Client: The target is an NHL repeat-containing protein from unclassified Rotaria.

Target sequence: MDENGSLYVTDYGENEVRRYRRGESQGTVVAGGNGSGNRLDQLSSPAYVFVDRDHSVYVSDWRNHRVMKWVEGAKQGIVVADGQGKGNGLTQLSCPEGVVVDQLGTVYVADRWNDLIMRWPKGATQGSVIVGGNGRGEQSNQLNRPFGLSFDRQGNLYVVDNGNHRVQKFNIDSNT

Starting minibinder: MSIPFKYKIMDLLDEIRDSSPGDVFEGELEDEDENIIYNALIIRQEYGFNIILKSADGKEIYDVQYYLS

This is the structural model for those sequences.
Amino acid sequence: MDENGSLYVTDYGENEVRRYRRGESQGTVVAGGNGSGNRLDQLSSPAYVFVDRDHSVYVSDWRNHRVMKWVEGAKQGIVVADGQGKGNGLTQLSCPEGVVVDQLGTVYVADRWNDLIMRWPKGATQGSVIVGGNGRGEQSNQLNRPFGLSFDRQGNLYVVDNGNHRVQKFNIDSNT
Amino acid sequence: MSIPFKYKIMDLLDEIRDSSPGDVFEGELEDEDENIIYNALIIRQEYGFNIILKSADGKEIYDVQYYLS
């Protein structure tokens, strides 16, 4: 039996991500925890967390309009998706929520304000829209304040379409 | 979420760790210490689970990642 897993929970008010293992009553800060702000060692209203196979923590740093990567044990994060400040352009990241990262390091992020999902290849300075961006609504190509993301083995993207009170499934080819 | 509820989540997810990436589970989970019932959407990922919890009154929403070793 492998070791039991670890639970990663964002703390919006404390601007940190904590990891909990069995037997821990307080958890361990693994990202942020240096007050609210936009320095690389800070987060501001973090919303969502994803953890990759190397135990790197990806955080949607909501108020800073960016997704940060914190390598295990690091004292500060690296910007992996950057909206260059709050914006409403379809190529800019405004209100990042759910995040998933594939095996190539490509970041997929829900933008709740723009009702779309963006893809940010590793090292990219600009993302692209892969789902939504067709106005807020209930149509199959629309979203309403998307929240959480996940992939299945077949490459389908599950999106928590919060404003429509549903989870939607989109066929996405992660290698395109 | 209370600490005992976090352990309850981990226990549940450990019981289904042999599931395949993309498997989806739905149900209700109760945080007994806070008297909150969550609707849970659980999605198996390659290295763990994503868990989305929403209280019946919509006032509590959590997005949690469980990483399996």

Consultant: All structures and binding effects here are computed predictions, not laboratory measurements.

Client: The first mutant changes the binder's leucine 41 to aspartate and tyrosine 47 to lysine. Leu41 grazes target Val160 and Val167, and loop residue Tyr47 rests against target Arg53. What happens?

Consultant: The calculation disfavors it, so the starting design remains the current lead. Asp41 finds no lasting partner, and Lys47 puts a positive charge near target Arg53, which probably repels it.

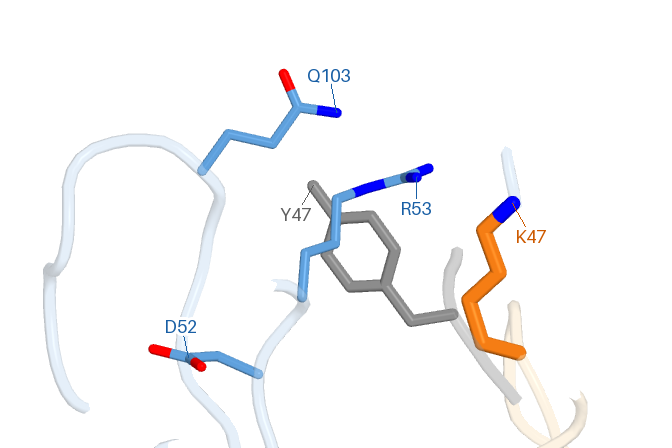
Tyrosine 47 to lysine, with the old side chain gray, the new one orange and target Asp52, Arg53 and Gln103 blue. In every panel, a dashed line is a polar contact in that particular model; only those that persist from model to model count as bonds in the text.

Client: What about glutamine 65 to arginine with leucine 68 to valine? Gln65, in the binder's fourth strand, pairs backbones with target Tyr8 and touches Val49, Phe50 and Val51. Leu68 skims target Gly5.

Consultant: This is disfavored too. Arg65 keeps the pairing but leaves target Val49, while Val68 changes little. A long, charged side chain may suit this hydrophobic patch poorly.

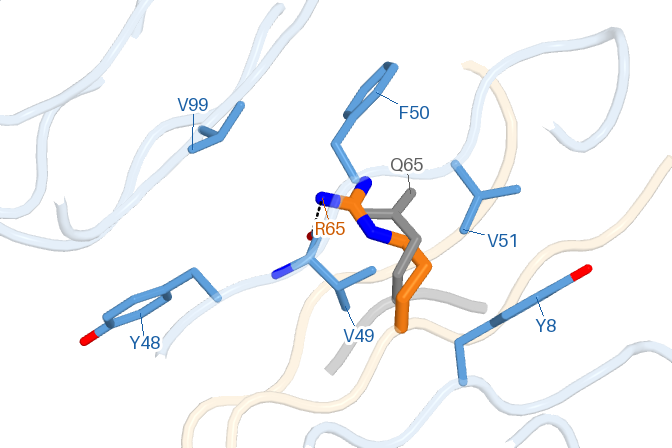
Glutamine 65 to arginine, near target Tyr8, Val49, Phe50 and Val51.

Client: And lysine 6 to leucine with tyrosine 67 to phenylalanine? Lys6, in the helix, meets target Leu7 and Tyr20. Tyr67 pairs with target Ser6, touches Tyr8, Val51, Arg53 and His55, and hydrogen-bonds to Arg53's backbone.

Consultant: The calculation favors this mutant, making it the current lead. Both positions keep their neighbors, with only the hydrogen bond to target Arg53 gone. Leucine plausibly suits its nonpolar surroundings better than lysine, though either substitution could be responsible.

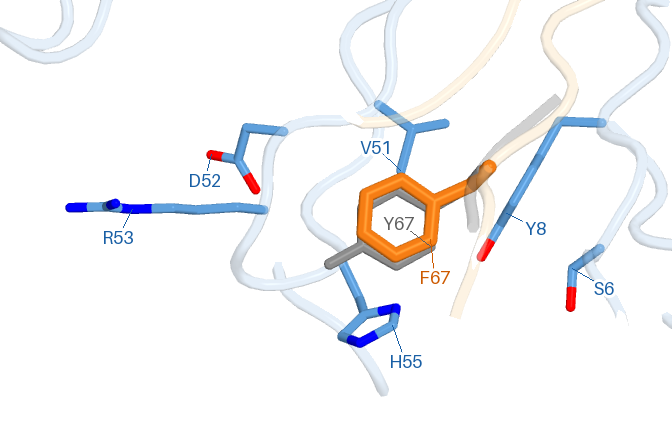
Tyrosine 67 to phenylalanine, among target Tyr8, Val51, Arg53 and His55.

Client: Next is tyrosine 47 to leucine with glutamine 65 to asparagine. Tyr47 now touches and hydrogen-bonds to target Arg53; Gln65 pairs with target Tyr8 and contacts Val51.

Consultant: It is favored, and both substitutions carry forward. Leu47 lies against target Asp52 and Arg53, and Asn65 hydrogen-bonds to the backbone of target Val49, perhaps because the shorter amide is better placed. Binder Glu46 also gains a salt bridge to target Arg53.

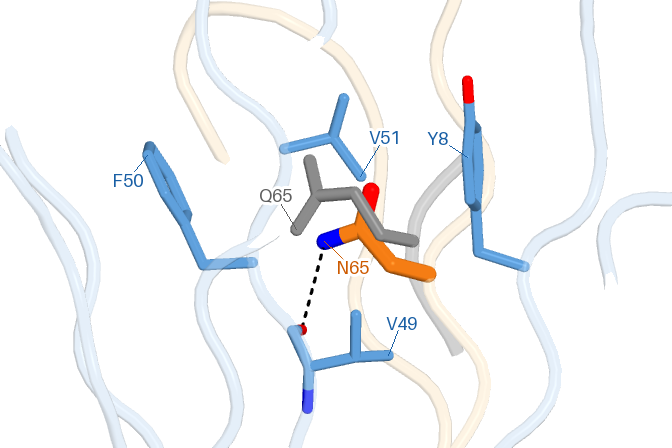
Glutamine 65 to asparagine, beside target Tyr8 and Val49.

Client: How about leucine 6 to proline with glutamate 46 to alanine? Leu6 contacts target Leu7 and Tyr20, and loop residue Glu46 forms salt bridges with target Arg53 and Arg153.

Consultant: The calculation strongly disfavors that. Pro6 loses target Leu7, and Ala46 gives up both bridges. Proline lacks a backbone hydrogen-bond donor, so it may also unsettle the helix.

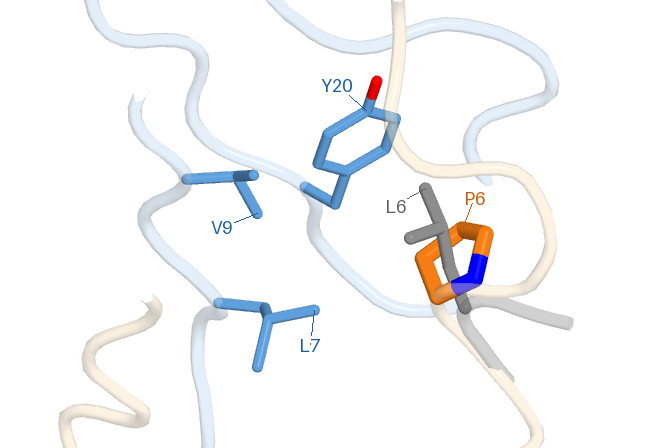
Leucine 6 to proline, near target Leu7, Val9 and Tyr20.

Client: Leucine 47 to valine with phenylalanine 67 to isoleucine? Both original residues touch target Asp52 and Arg53, and Phe67 also reaches target Tyr8, Val51 and His55.

Consultant: Again, strongly disfavored. Val47 retains only target Arg53, and Ile67 loses target Asp52, Arg53 and His55. These smaller, beta-branched side chains seem too short to cover that surface.

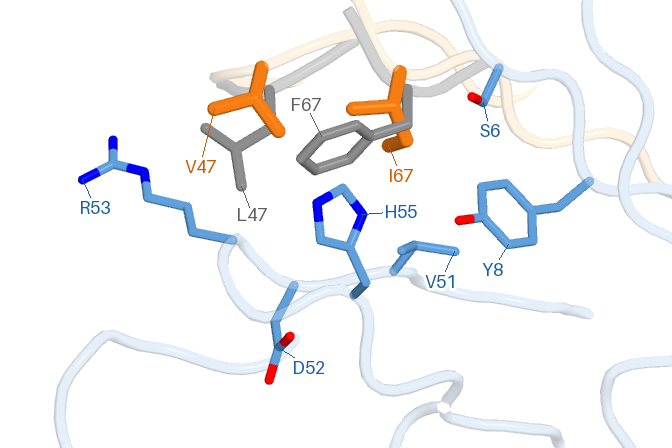
Phenylalanine 67 to isoleucine and leucine 47 to valine, around target Val51, Asp52, Arg53 and His55.

Client: What of aspartate 14 to leucine with asparagine 50 to phenylalanine? Asp14 forms a salt bridge from the helix to target Arg22. Asn50, in the third strand, hydrogen-bonds to target Tyr48.

Consultant: The pair is heavily disfavored. Leu14 merely brushes target Asn4, and Phe50 touches target Tyr48 without the hydrogen bond. Lost polar interactions or added bulk could explain it.

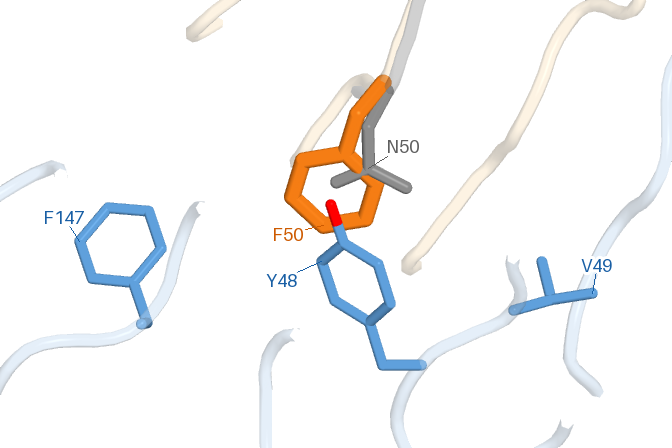
Asparagine 50 to phenylalanine, beside target Tyr48, Val49 and Phe147.

Client: And aspartate 11 to lysine with glutamate 46 to leucine? Asp11 bridges to target Arg22, and Glu46 to target Arg53 and Arg153.

Consultant: The calculation is essentially indifferent, so the current lead stays. Those bridges disappear, but Leu46 settles against target Phe151, Asp152 and Arg153, and binder Tyr66 hydrogen-bonds to target Arg22. The new contacts may offset the losses.

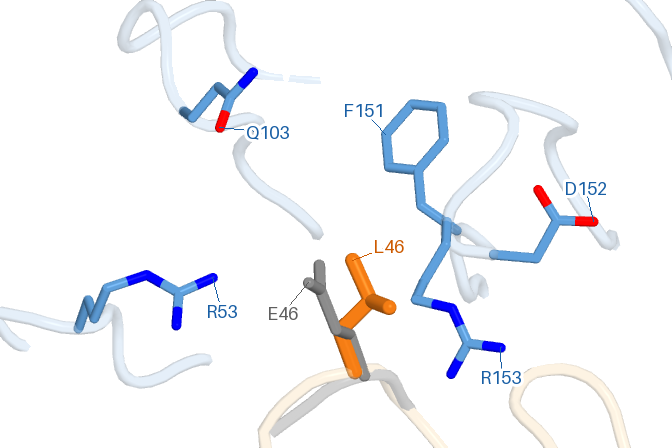
Glutamate 46 to leucine, near target Arg53, Phe151, Asp152 and Arg153.

Client: Consider leucine 47 to tryptophan with aspartate 63 to serine. Leu47 meets target Asp52 and Arg53. Asp63, in the fourth strand, pairs with target Thr10, touches Ala47 and Tyr48, and hydrogen-bonds to Val49's backbone.

Consultant: It is disfavored by a wide margin. Trp47 leaves both partners and only grazes target Phe50, suggesting the large ring fits poorly. Ser63 keeps the pairing but loses target Ala47 and Val49, which may also matter.

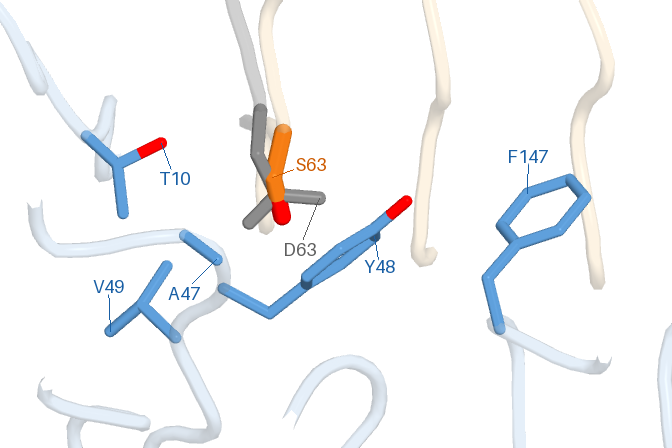
Aspartate 63 to serine, beside target Thr10, Ala47, Tyr48 and Val49.

Client: Arginine 17 to histidine with valine 64 to methionine? Loop residue Arg17 hardly reaches target Asn4, while strand residue Val64 sits against target Leu7 and Val9.

Consultant: Neither favored nor disfavored, this mutant is not kept. His17 has no stable contact, and Met64 holds both of valine's partners, so a flexible hydrophobic side chain appears tolerable there.

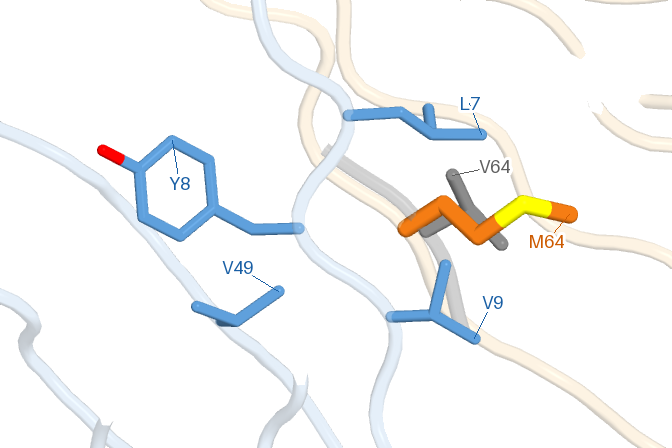
Valine 64 to methionine, beside target Leu7 and Val9.

Client: What about leucine 47 to aspartate with valine 64 to arginine? Leu47 still contacts target Asp52 and Arg53, and Val64 target Leu7 and Val9.

Consultant: The calculation disfavors it. Asp47 gains a salt bridge to target Arg53, and Arg64 hydrogen-bonds to target Thr10, but their respective contacts with target Asp52 and Leu7 vanish. The polar gains apparently fail to repay the lost packing.

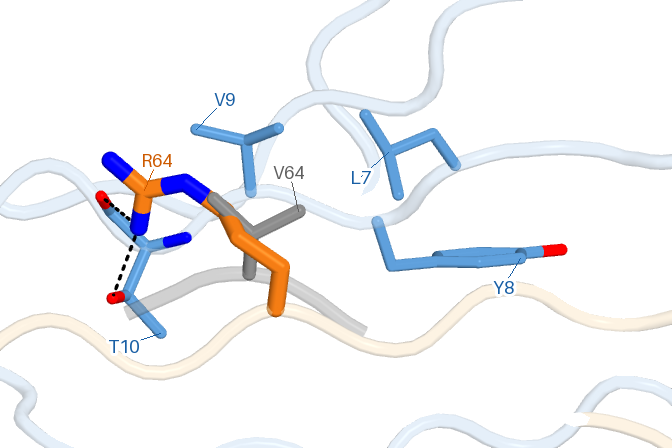
Valine 64 to arginine, near target Leu7, Val9 and Thr10.

Client: And aspartate 14 to glutamate with asparagine 65 to phenylalanine? Asp14 bridges to target Arg22, and Asn65 hydrogen-bonds to the backbones of target Tyr8 and Val49.

Consultant: This mutant is favored and becomes the current lead. Phe65 keeps the strand pairing and spreads across target Tyr8, Val49, Phe50 and Val51, while Glu14 has no lasting partner. Covering that hydrophobic patch is the likely benefit, although neither substitution is tried alone.

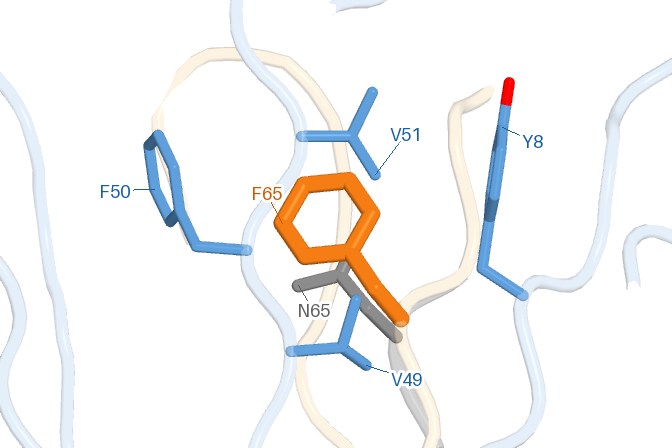
Asparagine 65 to phenylalanine, among target Tyr8, Val49, Phe50 and Val51.

Client: How does proline 21 to aspartate with phenylalanine 65 to valine fare? Loop residue Pro21 leans on target Asp152 and Arg153, and Phe65 covers the patch you describe.

Consultant: It is disfavored by the calculation. Asp21 makes no persistent contact, and the Val65 side chain reaches only target Val49 and Val51. This suggests size matters at 65 alongside hydrophobicity, though losing proline may contribute.

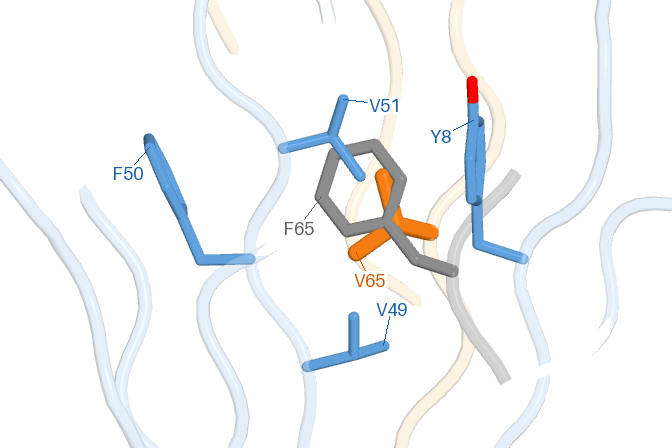
Phenylalanine 65 to valine, near target Tyr8, Val49, Phe50 and Val51.

Client: Glutamine 45 to asparagine with valine 64 to asparagine? Gln45, in the second strand, touches target Phe50 and hydrogen-bonds to Ser150 and Leu149's backbone. Val64 contacts target Leu7 and Val9.

Consultant: That is strongly disfavored. Asn45 loses those hydrogen bonds, presumably for lack of reach. Asn64 loses target Leu7, as arginine does, hinting that polar residues fit badly there.

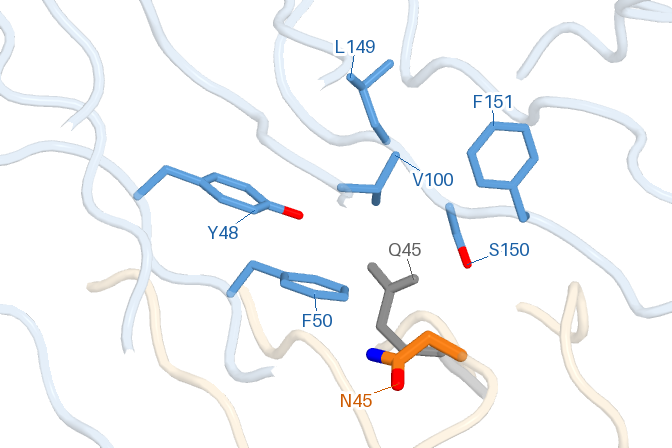
Glutamine 45 to asparagine, beside target Phe50, Leu149 and Ser150.

Client: Take methionine 1 to phenylalanine with phenylalanine 67 to tyrosine. Met1 touches target Val9, and Phe67 now rests on target Val51 and His55.

Consultant: The calculation heavily disfavors it. Phe1 keeps target Val9, and Tyr67 regains its hydrogen bond to target Arg53's backbone. The contacts do not readily explain so large a drop.

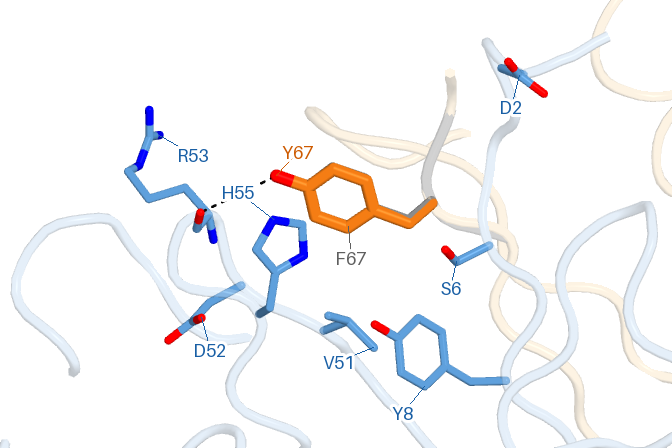
Phenylalanine 67 to tyrosine, near target Val51, Arg53 and His55.

Client: What about asparagine 50 to leucine with valine 64 to phenylalanine? Asn50 touches target Tyr48 and hydrogen-bonds to Val49's backbone; Val64 meets target Leu7 and Val9.

Consultant: It is strongly disfavored. Both keep their packing partners, but Leu50 lacks the hydrogen bond. Binder Met1 also loses target Val9, and binder Met10 loses target Arg21 and Arg22, possibly because the bulky ring displaces the helix.

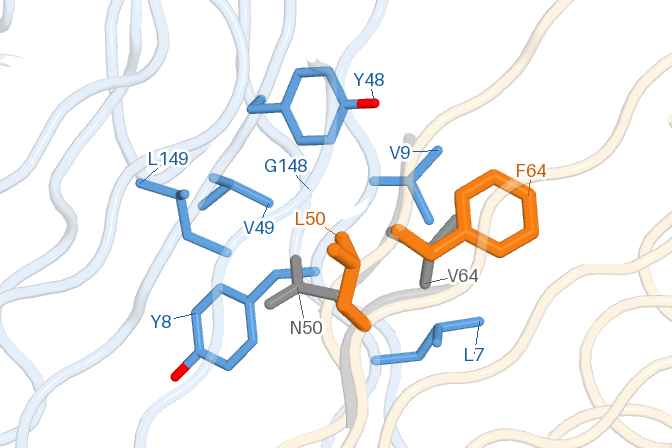
Valine 64 to phenylalanine and asparagine 50 to leucine, near target Leu7, Val9, Tyr48 and Val49.

Client: Which design comes out best overall?

Consultant: The current lead, which the calculation strongly favors over the start. It carries lysine 6 to leucine, aspartate 14 to glutamate, tyrosine 47 to leucine, glutamine 65 to phenylalanine and tyrosine 67 to phenylalanine.

Final sequence: MSIPFLYKIMDLLEEIRDSSPGDVFEGELEDEDENIIYNALIIRQELGFNIILKSADGKEIYDVFYFLS

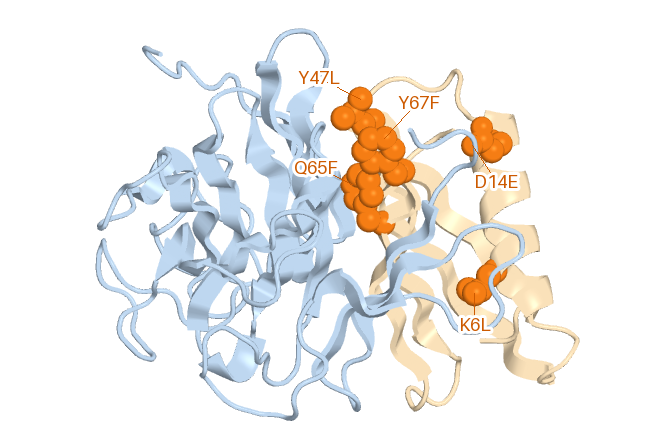
The final complex, with the target pale blue, the binder pale orange and side chains differing from the start as orange spheres.

Client: So what does this target want from a binder?

Consultant: The predictions favor a strand, binder positions 63 to 67, that pairs with target Thr10, Tyr8 and Ser6 and presents hydrophobic side chains: valine or methionine at 64, and phenylalanine at 65 and 67. Around it, they favor leucine at 6 against target Leu7 and Tyr20, leucine at 47 against target Arg53, and keeping the binder's hydrogen-bonding Gln45, Asn50 and Asp63. Individual salt bridges look more negotiable.

Because the substitutions come in pairs, these preferences are inferences. With that caution, the predictions argue against proline in the helix, polar or aromatic residues at 64, arginine at 65, small branched residues at 65 or 67, hydrophobic replacements at 50, and charged, shorter or very bulky residues at 47.